# Reading a minibinder's interface with a Streptomyces kinase

An arginine stands out on one strand of this site, a positive charge beside a stretch of isoleucine, leucine and valine side chains. It belongs to the target, a protein kinase domain-containing protein from Streptomyces gelaticus.

The target sequence, which may be one domain of the full protein: MAGARVQALSGDDPRFLGPYRLIGRLASGGMGRIYLAVGGGRGAEQDAVELVAVKTLLAEGEITETDRRRFAREVQLAQRIDSVHTARVRNSDPAAPRPWMAIDYIAAPPLSELVRTCGVLPASAVRWVAAGTAEALVTLHREGIVHRDVKPQNVLLPLEGPRVIDFG

The starting design, a helical minibinder of 84 residues: PSYYERFTDLLQKFAINLYNSEIEDTLDEIRNFFVELLDEVKDEDVKEKIESLRSDFEIYVDEEDFDKIRDVLLELGKVVKRNF

The predicted pose of the binder on its target:
């Protein structure tokens, strides 16, 4: 089974967020959208060409000050985490007119998609997913972060081990 | 449009069409882009790099290894950005 589907951009999507050219949609939610993007690294890495996931606030109208503070807090929390079981922050600008955060792109399906397409997982796979998810949660708890919405949509399954996302 | 802009348009098509029937047309567009770059480039070291990437691309296409195809494309992007 191939990884998560990338959807085409529409006319209401920006072309860029910071240094990143947007090339597709990965997810949309109530207050946010996640894009697949390509761009260079920070500072002196002007020739870098990397894929990232860019999370931003989705608003038809004004982005409220409350929304901006919540997004900035999410960025700060995510920046404290450096674990093989989470997505790492590469760059961010929570103060931009449209705030954004670039994180590792994980070219792997969420657990929810794997179960939908393949059905019940064998016990060894369940243990592997559970172990990796638990390790991610231990890391978050050490940083004082409580993930309140651990669900199959928030666990990605690259070959290196499960990665927990969306914990702010 | 610049060669890098054309590269990013192709990368976009690859990402969007990865799981639908248009992937084969997208792979053909990428092949044509390789040919165009090789016809344009004058530096022999850059030409050898592009030829190596083209060879790797075809191996990974035959293997249906889309993660490795993506990695080849990102390396091609660096070459295009630097030299074109």
């Amino acid at each position: 089974m191939a990884g998560a589907r990338v959807q085409a951009l529409s006319g209401d999507d920006p072309r860029f967020l910071g240094p990143y050219r947007l090339i597709g949609r990965l997810a949309s939610g109530g207050m946010g959208r996640i894009y697949l993007a390509v761009g260079g690294g920070r500072g002196a890495e002007q020739d870098a060409v990397e894929l990232v996931a860019v999370k931003t606030l989705l608003a038809e109208g004004e982005i409220t000050e409350t929304d901006r503070r919540r997004f900035a807090r999410e960025v700060q929390l995510a920046q404290r985490i450096d674990s093989v079981h989470t997505a790492r922050v590469r760059n961010s600008d929570p103060a931009a007119p449209r705030p954004w955060m670039a994180i590792d792109y994980i070219a792997a399906p969420p657990l929810s998609e794997l179960v939908r397409t393949c059905g019940v997982l064998p016990a060894s796979a369940v243990r592997w997913v559970a172990a990796g998810t638990a390790e991610a949660l231990v890391t978050l708890h050490r940083e004082g972060i409580v993930h309140r919405d651990v669900k199959p949509q928030n666990v990605l399954l690259p070959l290196e081990g499960p990665r927990v996302i969306d914990f702010g | 449009p610049s060669y890098y802009e054309r590269f990013t348009d192709l990368l976009q098509k690859f990402a969007i069409n990865l799981y639908n029937s248009e992937i084969e047309d997208t792979l053909d567009e990428i092949r044509n882009f390789f040919v165009e770059l090789l016809d344009e480039v004058k530096d022999e070291d850059v030409k050898e790099k592009i030829e190596s990437l083209r060879s790797d691309f075809e191996i990974y296409v035959d293997e249906e290894d889309f993660d490795k195809i993506r990695d080849v494309l990102l390396e091609l992007g660096k070459v295009v950005k630097r030299n074109f």

Every structure and every shift in binding described here is a computed prediction, and none has been measured.

In the starting model, helix 1 of the binder runs past that arginine, target R21, and on over target I23, V38, V6 and A8. Helix 4 lies against target L51 and V49 and reaches the loop carrying Q46 and D47. Each mutant is built on the working design, meaning the best design so far, and is compared with it. All changes are in the binder.

## Helix 1 and its partner, helix 4

What happens with L to A at position 10, in helix 1?

Result: The mutant ranks far worse. Binder L10 has no stable contact with the target, yet with alanine there the complex cannot be modelled reliably. The leucine may support the binder's own fold, since interface contacts do not explain the loss.

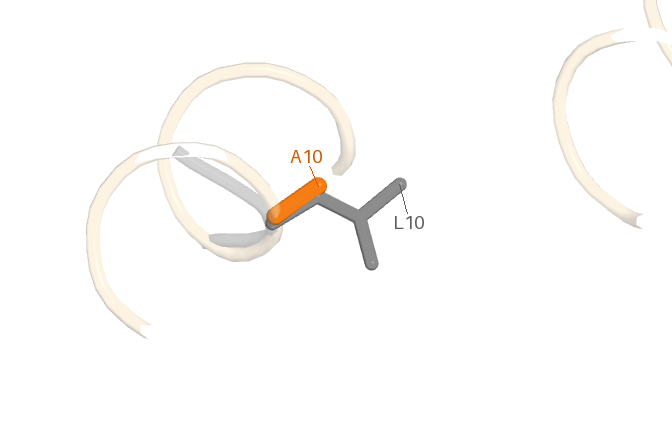
L to A at position 10 is overlaid on the earlier design's pose, with the old side chain gray and the new one orange, while target residues, otherwise blue, are too distant to be drawn. Each close-up shows one of several predicted models, with close polar atoms joined by dashes; only those that persist from model to model count as bonds in the text.

How does the binder fare with T to K at position 8, A to F at position 15 and R to E at position 82?

Result: It underperforms in silico by a wide margin. In the working design, binder T8 hydrogen-bonds to target R21, binder A15 rests on target V6, and binder R82 forms a salt bridge with target D47. The mutant has no dependable placement. Lysine near an arginine and glutamate near an aspartate could both be repelled, but no single change can be blamed.

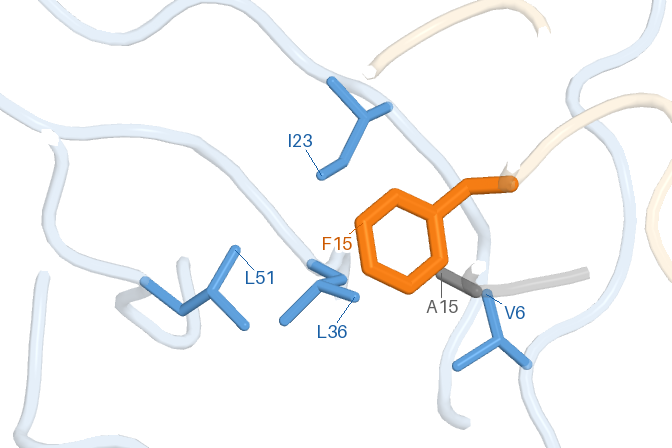
A to F at position 15 is shown with target V6, I23, L36 and L51.

What about A to S at position 15, K to L at position 78 and K to F at position 81?

Result: This set is predicted to diminish binding. Binder K78 originally lies against target V49, while binder K81 hydrogen-bonds to the backbone of target Q46 and touches D47. Phenylalanine's side chain cannot make that bond, and serine brings a polar group toward target V6. Either could matter, though the mutant's position is too uncertain to tell.

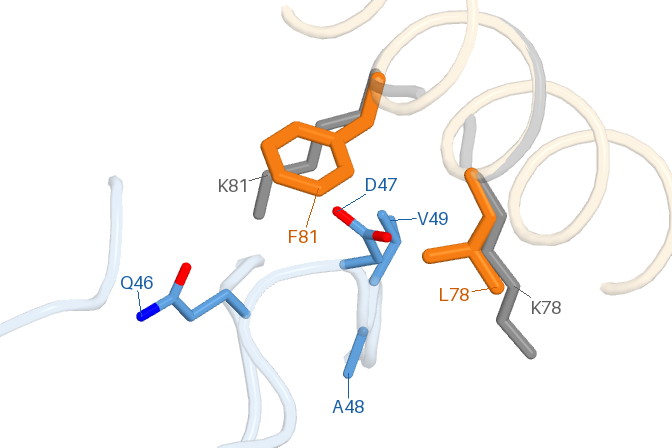
K to F at position 81 and K to L at position 78 are overlaid on the earlier pose, near target Q46, D47, A48 and V49.

Where do E to F at position 5, Q to Y at position 12 and D to S at position 67 take the design?

Result: The mutant ranks worse, so the starting sequence remains the working design. Binder E5 and D67 only graze target R21 and A107, respectively, while binder Q12 sits against target I23. The changes remove negative charge and add aromatic bulk, but without a trustworthy model of the complex the cause stays open.

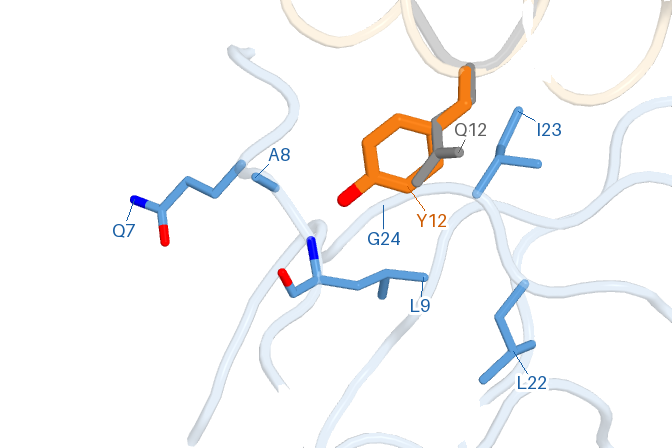
Q to Y at position 12 is overlaid on the earlier pose, among target residues including Q7, A8 and I23.

What follows from Q to R at position 12, A to M at position 15 and D to K at position 45?

Result: The mutant outperforms the working design in silico, and all three changes are carried forward. Where binder A15 reached only target V6, M15 also reaches target L36, L51 and Y105. A long, flexible, nonpolar side chain plausibly suits this hydrophobic patch, although its contribution is not isolated.

Binder R12 keeps the contact with target I23, and position 45, in helix 3, has no stable target contact before or after. Elsewhere, binder Y19 settles against target M1, and binder D9 loses its salt bridge to target R21.

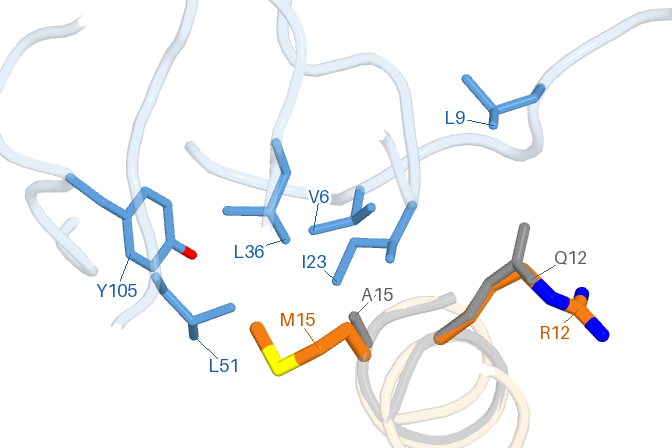
A to M at position 15 and Q to R at position 12 appear with target V6, L9, I23, L36, L51 and Y105.

How do L to V at position 11, Y to F at position 19 and K to E at position 78 compare?

Result: The mutant is expected to be a much weaker binder. Binder L11 covers target I23 and V38, the binder's loop residue Y19 hydrogen-bonds to the backbone of target M1, and binder K78 meets target V49. No clear binding arrangement survives the changes. A shorter reach at 11, a missing hydroxyl at 19 and a negative charge near target D47 are all possible causes.

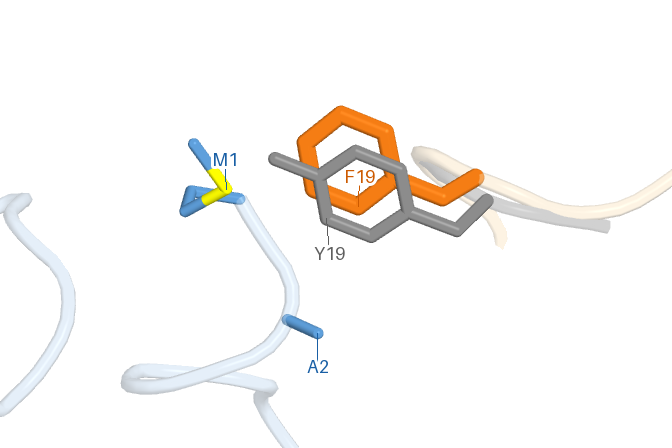
Y to F at position 19 is overlaid on the earlier pose, beside target M1 and A2.

And M to I at position 15, with R to Q at position 70 and R to K at position 82?

Result: Together they are predicted to diminish binding sharply. The original residues occupy the hydrophobic patch, lean on target L51 and pair with target D47, respectively. The mutant cannot be placed with confidence. Each replacement is shorter, so lost reach is a reasonable guess, even though lysine keeps the charge.

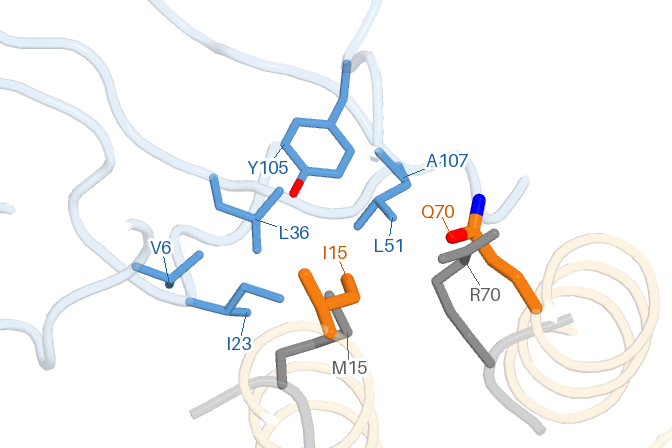
M to I at position 15 and R to Q at position 70 are shown with target residues including L36, L51, Y105 and A107.

## Beside target R21 and beyond the contact surface

What does T to V at position 8 do alone?

Result: It is predicted to boost binding, and V8 joins the working design. By this stage binder T8 rests against target R21 without its original hydrogen bond. Valine keeps the contact and the branched shape while swapping a hydroxyl for a methyl, which may avoid the cost of partly burying an unpaired polar group. Binder Y19 also loses its contact with target M1.

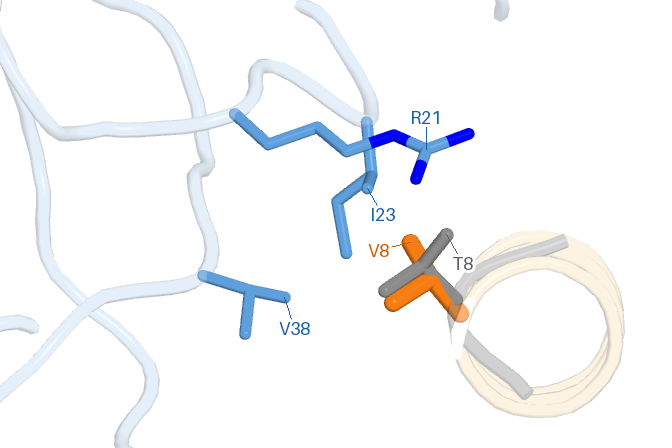
T to V at position 8 is shown beside target R21, I23 and V38.

What is the effect of V to D at position 35, in helix 2?

Result: The mutant ranks about the same and is not kept. Neither residue makes a lasting target contact, and the position appears to tolerate a charge.

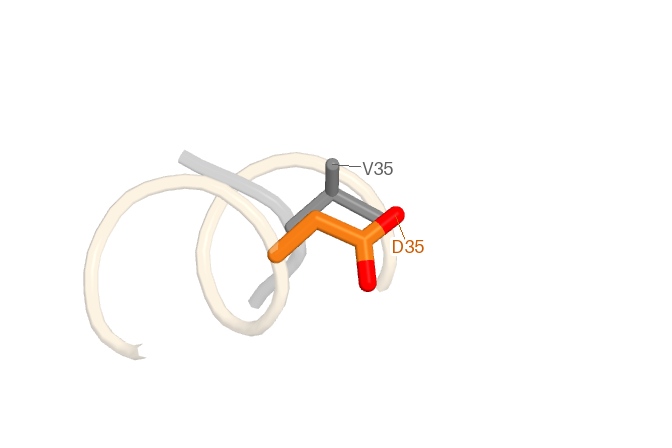
V to D at position 35 is shown with no target residue near enough to draw.

## The surface around target I23 and L51

What comes of L to M at position 11, Y to L at position 19 and L to D at position 74?

Result: This mutant ranks far worse. In the working design, binder L11 touches target I23, binder Y19 has no stable partner, and binder L74 lies over target V49 and L51. Aspartate would be a poor match for those nonpolar side chains, but the mutant's placement is unresolved and the other changes may contribute.

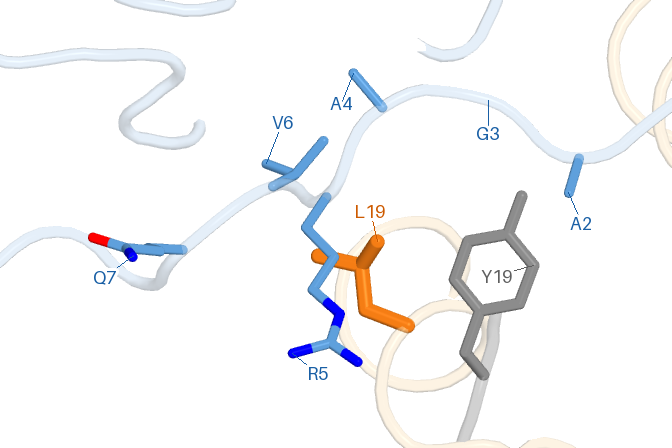
Y to L at position 19 is overlaid on the earlier pose, alongside target A2 through Q7.

How does L to F at position 11 fare by itself?

Result: It strongly underperforms in silico. Leucine sits against target I23, whereas phenylalanine yields no reliable complex. Hydrophobicity alone is apparently insufficient here. A need for leucine's particular shape would also fit the valine and methionine mutants, though those carry other changes.

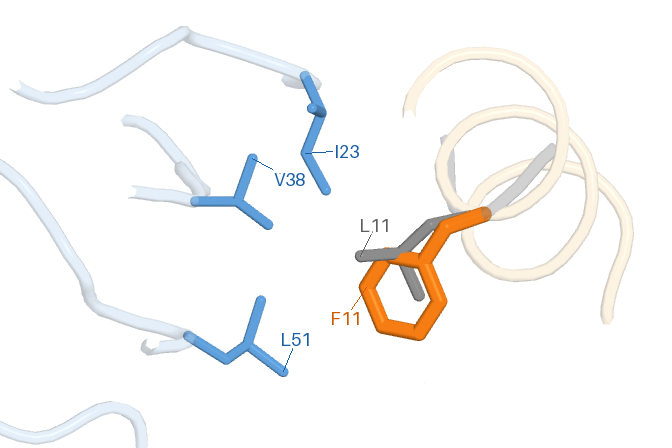
L to F at position 11 appears with target I23, V38 and L51.

What about E to W at position 5, L to S at position 11 and M to Y at position 15?

Result: A far weaker binder is expected. Binder E5 only brushes target R21, but binder L11 meets target I23, and binder M15 now lies against target L36, L51 and Y105. The new contacts cannot be established. Serine may leave a gap, and the rigid rings may fit poorly, but these effects cannot be separated.

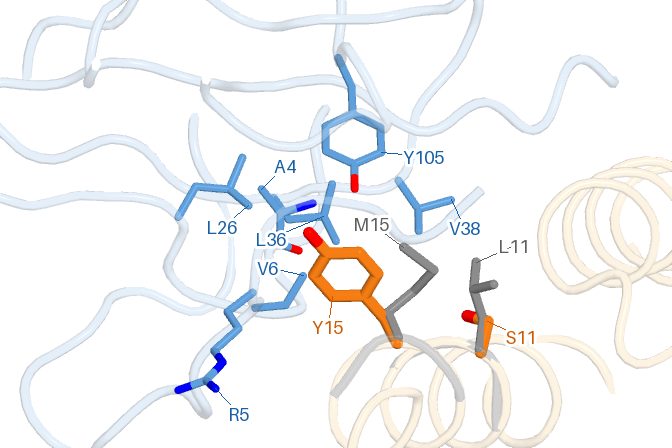
M to Y at position 15 and L to S at position 11 are overlaid on the earlier pose, with target residues including V6, L36, V38 and Y105.

Which way does R to M at position 12 move the prediction?

Result: The mutant ranks worse, so R12 stays. Both side chains contact target I23, and the mutant even restores the salt bridge between binder D9 and target R21. The contacts do not explain the decline, and they show that an added salt bridge need not mean a better design.

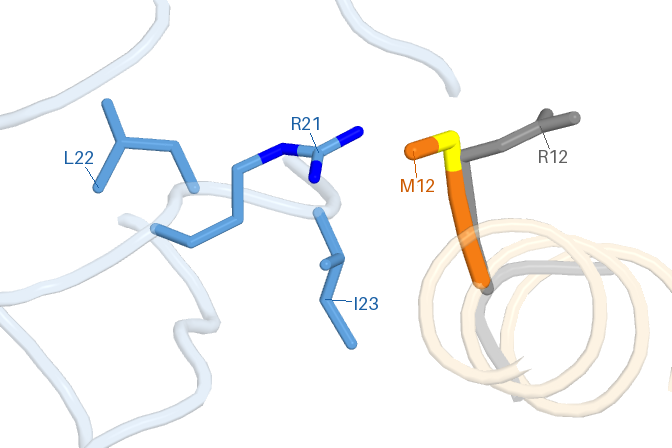
R to M at position 12 is shown with target R21, L22 and I23.

What happens with R to K at position 70, in helix 4?

Result: Predicted binding is essentially unchanged, and the working design keeps R70. Either residue lies against target L51, which suggests that the hydrocarbon stretch they share matters more than the exact charged tip.

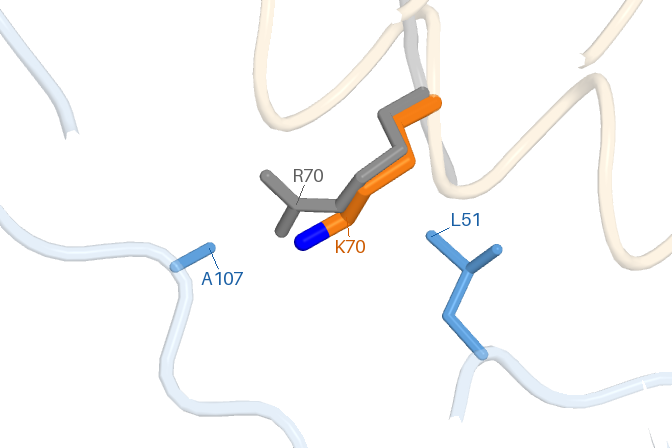
R to K at position 70 is shown near target L51 and A107.

## The two ends of helix 1

How does I to M at position 16 compare?

Result: It is predicted to diminish binding and is set aside. Binder I16 touches target A8, while methionine touches both A8 and V6. The wider contact does not account for the outcome, though methionine may pay more to hold its flexible chain still.

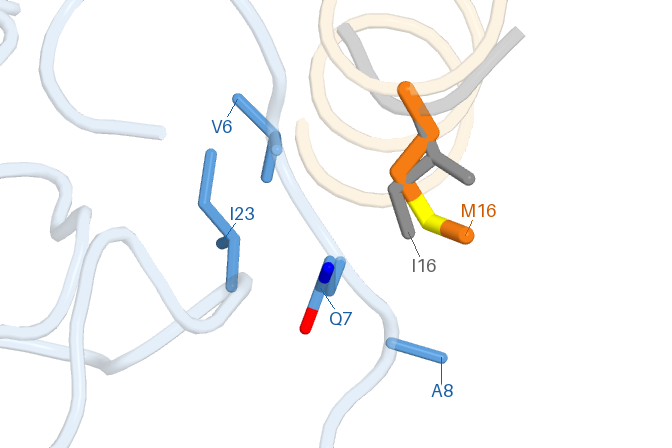
I to M at position 16 appears with target V6, Q7, A8 and I23.

What follows from E to D at position 5, E to L at position 51 and D to N at position 71?

Result: The mutant ranks better, and all three changes are kept. Binder E5 only skims target R21, whereas D5 forms a salt bridge with it, perhaps because the shorter side chain positions its carboxylate more favorably. Binder positions 51, in helix 3, and 71, in helix 4, make no stable target contact before or after. The salt bridge is the most visible explanation, but no mutant tests it alone.

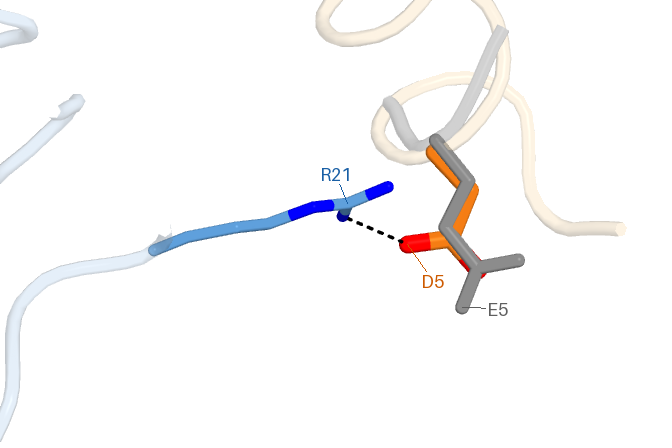
E to D at position 5 is shown with target R21.

## The interface as a whole

That mutant is the best design overall. It ranks far better than the start, and its interface is predicted with confidence. It carries D5, V8, R12 and M15 in helix 1, along with K45, L51 and N71 elsewhere in the binder.

Its sequence: PSYYDRFVDLLRKFMINLYNSEIEDTLDEIRNFFVELLDEVKDEKVKEKILSLRSDFEIYVDEEDFDKIRNVLLELGKVVKRNF

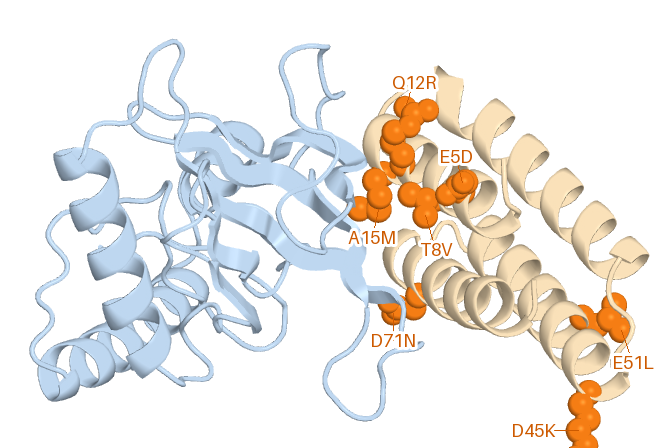
The final complex is shown with the target pale blue, the binder pale orange and the side chains that differ from the start as orange spheres.

So what does this target want from a binder? Along helix 1, the predictions favor aspartate at position 5 to pair with target R21, and a compact, nonpolar valine at 8 to lie against the same arginine. They favor arginine at 12 over target I23 and isoleucine at 16 against target A8. At 15 they point to a long, flexible methionine that reaches target L36, L51 and Y105. Single changes support the choices at 8, 12 and 16, while those at 5 and 15 rest on combined changes.

On helix 4, the favored design keeps a long side chain at 70 against target L51, where arginine and lysine do about equally well. It also keeps leucine at 74 against target V49, and basic residues at 78, 81 and 82 around target Q46 and D47. Binder Y4 on target V49 and binder Y19 at target G3 complete the modelled interface.

The predictions argue against trimming binder L10 to alanine or replacing binder L11, even though neither has a stable target contact in the final model. They also disfavor methionine at 12 or 16. More tentatively, because these changes come in groups, they disfavor lysine at 8, aromatic, branched or small polar residues at 15, and acidic residues at 74, 78 or 82.